Nanobody replacements against ribosome hibernation promoting factor

The target is ribosome hibernation promoting factor from the PVC group: MQINVTGRHVDITDAIRDHIHGKVQHAFADFPKTENVHVVLDLEKHRHFAEIQVQGAQHARIEGKAESDDMYTSIDEAIERAEKQLRRLRDKRRSRHPEGLGEMEAHGE

Starting nanobody, numbered sequentially along the chain: QVQLVESGGGLVQVGGSLRLSCVVSGSFPSTYVLGWYRQAPGKRREMVADIHGDGLALYAGSVKGRFTISRDNAKKTSYLQMNNVKPEDTGVYYCRLKSDDVYWGQGTQVTVSS

Every structure and binding effect described here is predicted by computation, not measured.

Round 1. V33L/I51Q/A57V probably scores below the starting nanobody, which remains the working design. In CDR1, Leu33 keeps valine's contact with target Tyr72 and adds Asp70. In CDR2, Gln51 loses a faint touch on Tyr72, and Val57 only grazes the target. Binder Lys64 and Lys98 gain salt bridges to target Asp11 and Asp70, so the contacts don't explain the apparent decline.

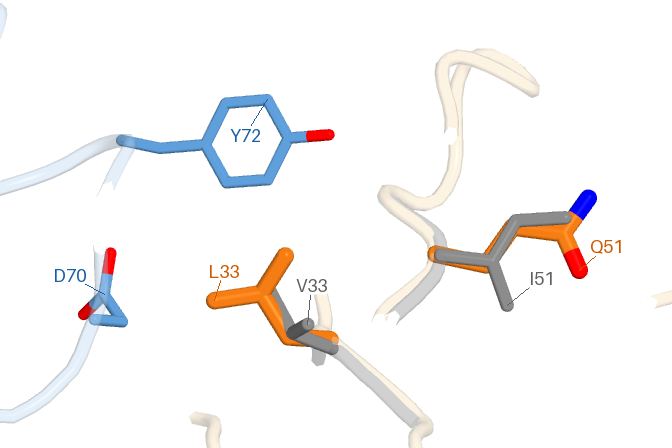
V33L and I51Q near target Asp70 and Tyr72, with old side chains gray, new ones orange and target residues blue. Throughout, dashed lines are the polar contacts of just the one model drawn; a bond that most other predictions lack is treated as absent in the text.

Round 2. I51F/L56R/R96V scores far below the working design and yields no reliable pose. Leu56 in CDR2 had rested against target Ala15, Ile16, His19 and Tyr72, a largely nonpolar patch that plausibly suits arginine poorly. Arg96 in CDR3 had hydrogen bonded to the backbone of target Asp69, which valine's side chain cannot do. Any of the three replacements could contribute.

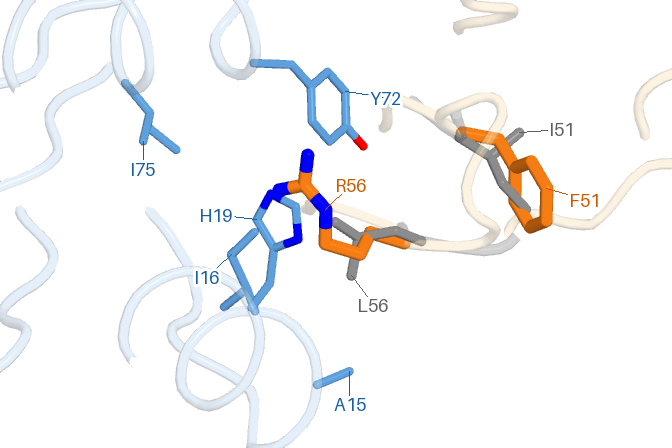
L56R and I51F overlaid on the earlier pose, near target Ala15, Ile16, His19 and Tyr72.

Round 3. L56S alone is computed to be strongly unfavorable, and the nanobody can no longer be placed with confidence. This isolates position 56. Small, polar serine presumably cannot cover the helical target residues Ala15, Ile16 and His19 as leucine does.

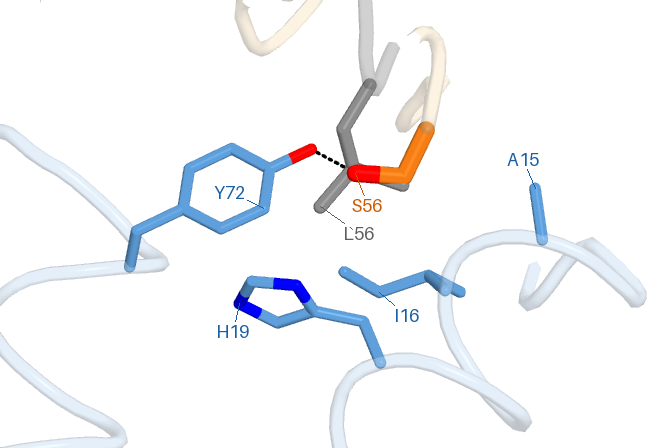
L56S with target Ala15, Ile16, His19 and Tyr72.

Round 4. G55D scores above the working design and is carried forward. Gly55 in CDR2 had no stable contact, and aspartate merely brushes target Ala15. Elsewhere, the backbones of binder Asp50 and Ala57 gain hydrogen bonds to target Tyr72 and Thr13, respectively, and framework Met47 settles against target His48. The benefit may be indirect, through a better seated loop.

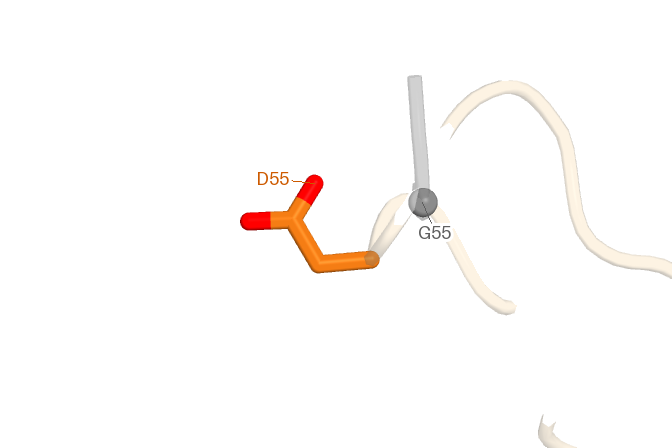
G55D, with no target residue close enough to draw.

Round 5. H52K is computed to be very unfavorable, leaving the binding mode uncertain. His52 in CDR2 had packed against target Tyr72. Trading a ring for a flexible, charged chain may weaken that contact in the loop as it currently stands.

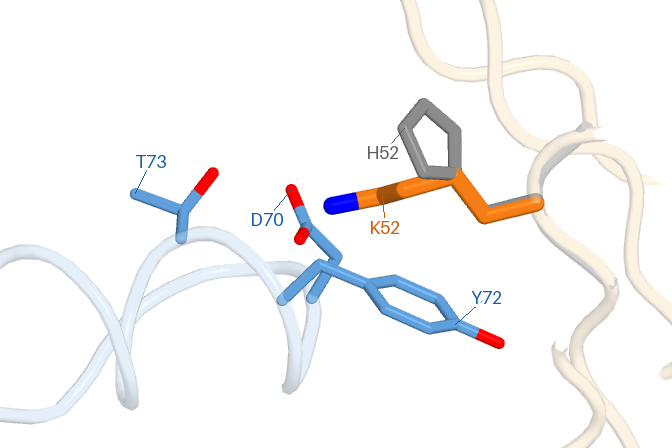
H52K overlaid on the earlier pose, near target Asp70, Tyr72 and Thr73.

Round 6. L58I falls far below the working design in score, with no dependable pose. Leu58 in CDR2 had sat against target Val10, Ile16 and Met71. Isoleucine is just as hydrophobic but branches nearer the backbone, so the difficulty may be its fit among these particular neighbors.

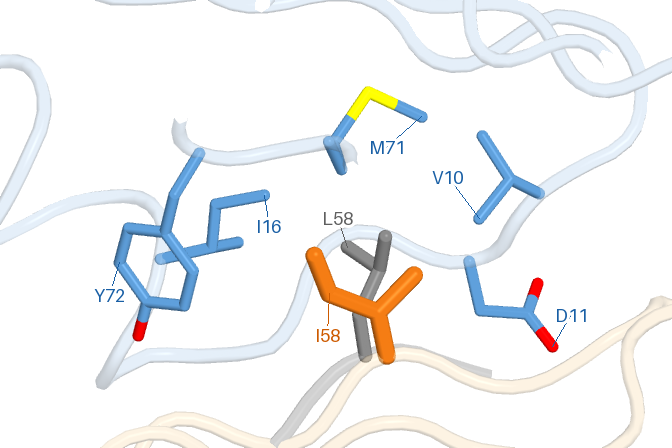
L58I with target Val10, Ile16, Met71 and Tyr72.

Round 7. P29G/H52K/A57P also scores far below the working design and gives no convincing complex. Pro29 in CDR1 had no lasting target contact, while His52 touched target Tyr72 and the Ala57 backbone bonded to Thr13. The other two replacements evidently do not rescue Lys52 here.

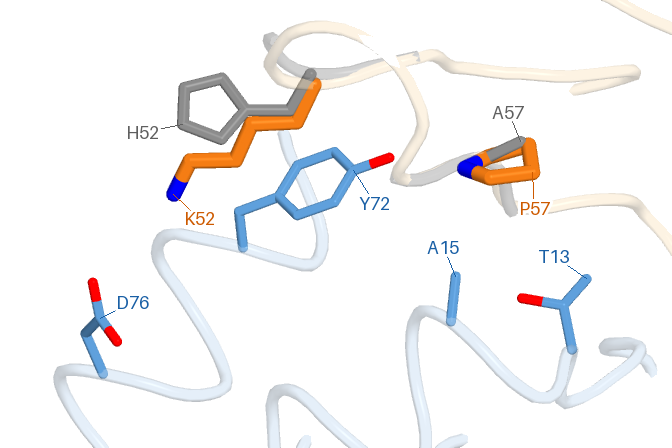
H52K and A57P overlaid on the earlier pose, near target Thr13, Ala15 and Tyr72.

Round 8. H52K/A57P/L58I is computed to be favorable and becomes the working design. Lys52 still packs against target Tyr72 and adds a backbone hydrogen bond to it. Pro57 keeps the backbone bond to target Thr13, while Ile58 holds Ile16 and Met71 and trades Val10 for Tyr72. H52K and L58I each scored far lower alone, so these positions depend on one another. Proline may stiffen the loop in a shape that accommodates both, but no replacement can take sole credit.

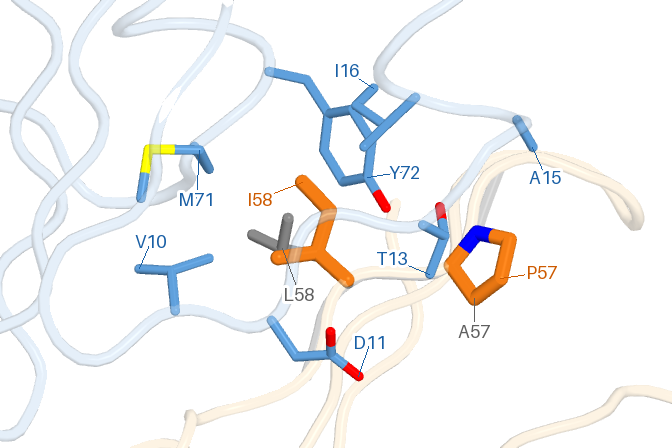
L58I and A57P with target Val10, Thr13, Ile16, Met71 and Tyr72.

Round 9. V33R/K52M/L56Y is computed to be highly unfavorable, and no trustworthy pose emerges. Val33 and Lys52 had both packed against target Tyr72, and Leu56 against the helix bearing Ala15, Ile16 and His19. Arginine and tyrosine may crowd these sites, though the three effects cannot be separated.

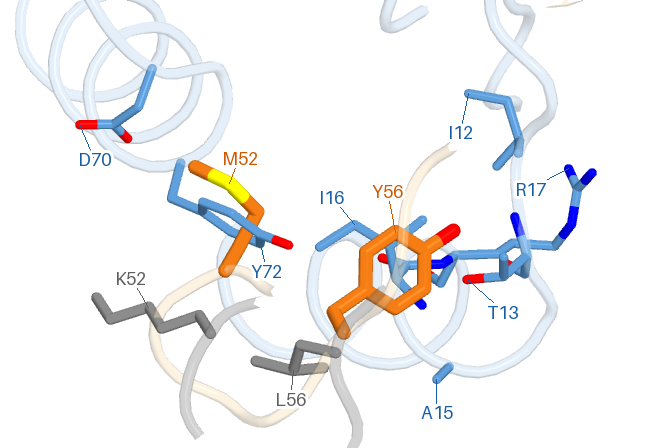
L56Y and K52M overlaid on the earlier pose, near target Ala15, Ile16, Asp70 and Tyr72.

Round 10. D50Y/P57V/Y59T scores below the working design. In CDR2, Tyr50 replaces aspartate's backbone bond to target Tyr72 with packing on His48, Asp70 and Tyr72 and hydrogen bonds to His48 and the Met71 backbone. However, binder Tyr37 loses its own bond to His48, perhaps displaced by the new ring. Val57 and Thr59 give up a bond and a packing contact, respectively, with target Thr13. Binder Arg96 swaps its backbone bond to Asp69 for a salt bridge, and Lys64 gains one to Asp11. The new contacts apparently do not repay the disruption.

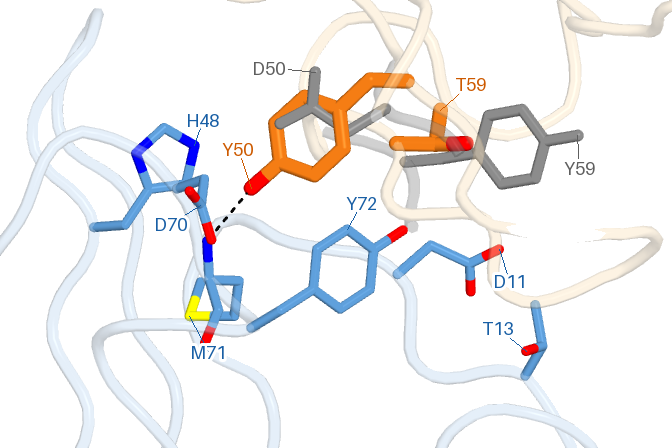
D50Y and Y59T with target Asp11, Thr13, His48, Met71 and Tyr72.

Round 11. D55W/P57T/I58L scores far below the working design, and its placement is unresolved. Asp55 had only skimmed target Ala15, Pro57 had bonded to Thr13, and Ile58 had lain against Ile16, Met71 and Tyr72. Bulky tryptophan and the loss of proline could upset the loop, but neither is isolated.

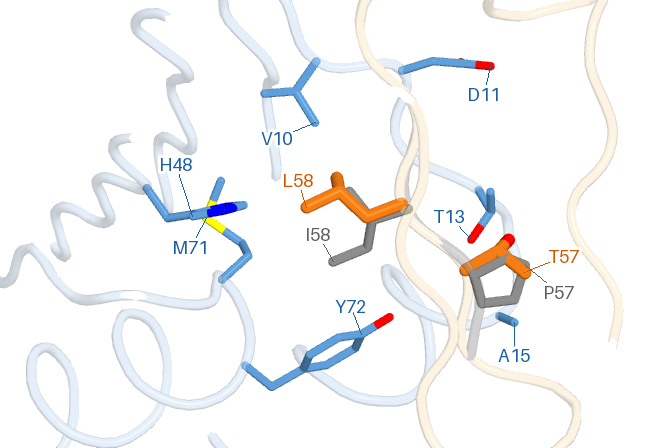
I58L and P57T overlaid on the earlier pose, near target Val10, Thr13, Met71 and Tyr72.

Round 12. V33R/L56V/R96N is computed to be strongly unfavorable, again without a credible pose. Arginine puts a long, charged chain where Val33 met target Tyr72. Valine has less reach than Leu56 toward the target helix, and asparagine may be too short to keep Arg96's bond to target Asp69. All three are plausible causes.

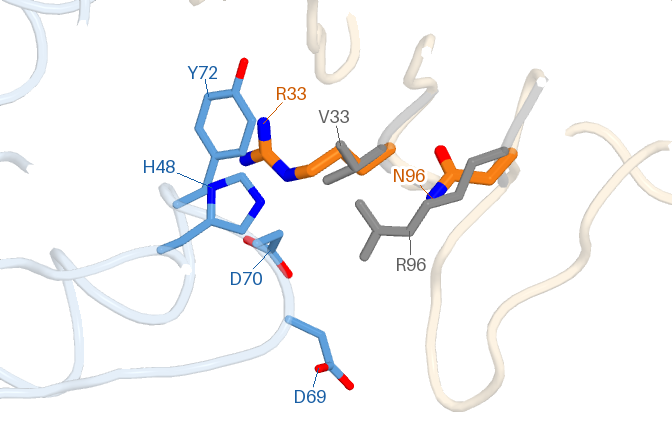
V33R and R96N overlaid on the earlier pose, near target His48, Asp69, Asp70 and Tyr72.

Round 13. P29G/D54E/D100R scores above the working design, and all three replacements are kept. These positions, one in each CDR, make no steady target contact before or after, so contacts don't explain the gain. Altered loop flexibility or the more positive charge could be involved.

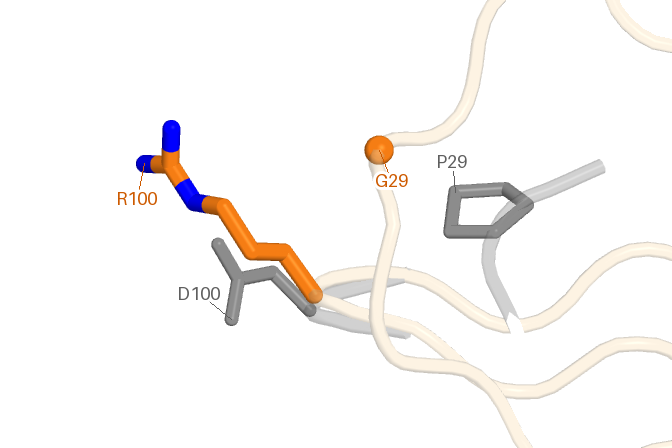
P29G and D100R, with the old binder overlaid on the new pose and no target residue close enough to draw.

Round 14. V33I/P57A/I58L scores about level with the working design, which stays unchanged. Ile33 adds target Asp70 to its Tyr72 contact. Ala57 bonds to target Thr13, which proline by now only grazed, and Leu58 trades Tyr72 for Val10. Binder Lys52 loses its bond to Tyr72 and Leu56 its packing there, while Lys98 gains a salt bridge to Asp69. The changes seem to cancel, and in this setting Lys52 is tolerated without Pro57 and Ile58.

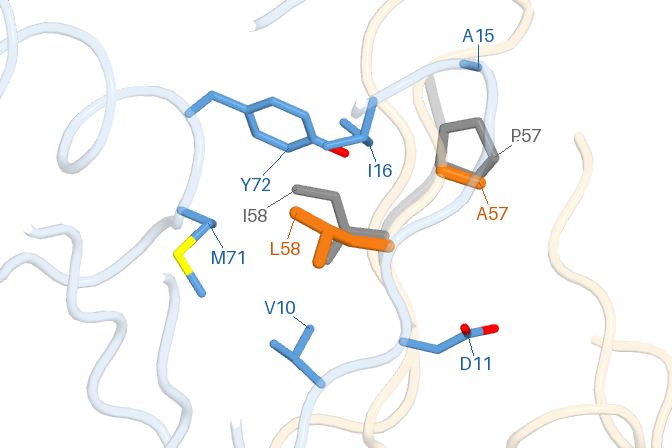
I58L and P57A with target Val10, Ala15, Ile16, Met71 and Tyr72.

Round 15. V102I is computed to be roughly neutral and is not adopted. Both side chains at this CDR3 position pack against target Asp69, so the extra carbon seems to add little. Framework Arg44 loses its contact with target Lys45.

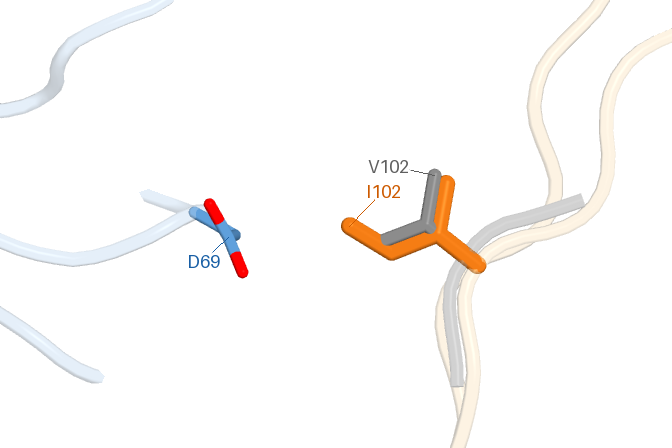
V102I beside target Asp69.

Round 16. Y59T scores about the same as the working design, so tyrosine stays. Thr59 keeps the backbone-to-backbone hydrogen bond with target Asp11 but drops the packing on Thr13, and binder Arg44 again leaves Lys45. The backbone bond likely matters more than the ring, which also suggests that Y59T was not the main cost in round 10.

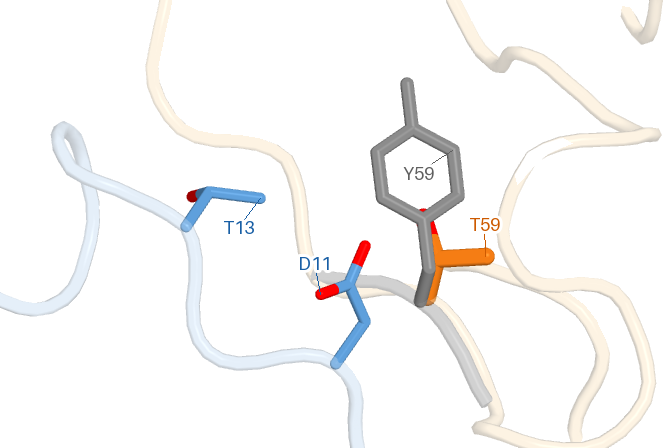
Y59T with target Asp11 and Thr13.

Round 17. V33H/K52Y/P57W scores far below the working design, with no well-defined pose. Val33 and Lys52 had packed against target Tyr72, and Pro57 had lightly touched it along with Thr13, Ala15 and Ile16. Three aromatic rings together may overfill this region.

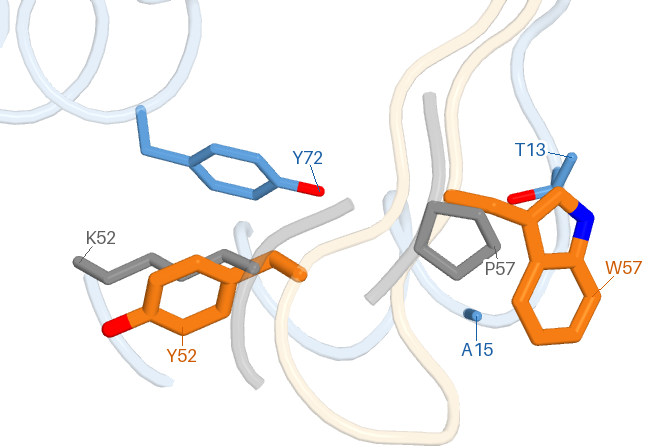
P57W and K52Y with target Thr13, Ala15 and Tyr72.

Round 18. D50P/Y59I/K98Y is computed to be very unfavorable and leaves the pose in doubt. Proline may distort the backbone through which Asp50 bonded to target Tyr72, and tyrosine cannot supply the salt bridge from Lys98 in CDR3 to target Asp70. Ile59 changes the residue paired with target Asp11, although threonine was tolerated there. Their separate costs are unknown.

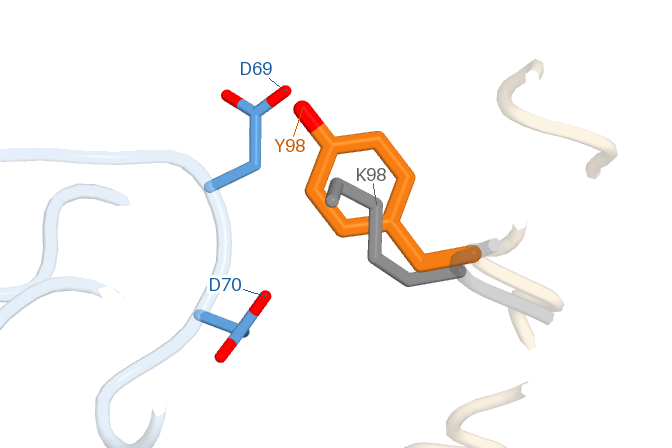
K98Y overlaid on the earlier pose, near target Asp69 and Asp70.

The best design overall comes from round 13 and carries P29G/H52K/D54E/G55D/A57P/I58 changes from rounds 4, 8 and 13, in full P29G/H52K/D54E/G55D/A57P/L58I/D100R. It scores far above the start and has a confidently predicted interface: QVQLVESGGGLVQVGGSLRLSCVVSGSFGSTYVLGWYRQAPGKRREMVADIKGEDLPIYAGSVKGRFTISRDNAKKTSYLQMNNVKPEDTGVYYCRLKSRDVYWGQGTQVTVSS

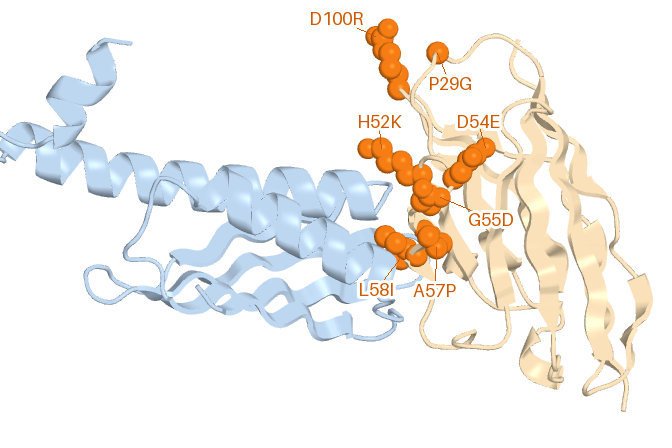
The final complex, with the target pale blue, the binder pale orange and side chains that differ from the start as orange spheres.

The predictions favor a binder that surrounds target Tyr72 and covers the nearby Ile16 and Met71, mainly with CDR2. They favor leucine at binder position 56, where every variant carrying a replacement scored far lower, leucine or isoleucine at 58, and a compact aliphatic residue such as valine at 33. Lys52, Pro57 and Ile58 are favored as a set, with Asp55 beside them.

Around that core, the modelled interface uses backbone hydrogen bonds from binder Asp50 to target Tyr72, from position 59 (tyrosine or threonine) to Asp11, and from Gly61 to His9. Positively charged Arg96 and Lys98 meet the acidic target Asp69 and Asp70, while framework Tyr37 and Met47 hold the stretch from target Leu43 to His48.

The predictions argue against shrinking Leu56 and, less directly, against crowding the Tyr72 region with bulky side chains or removing the positive charges at 96 and 98. They also discourage judging CDR2 replacements only one at a time, since even leucine to isoleucine depends on the rest of the loop.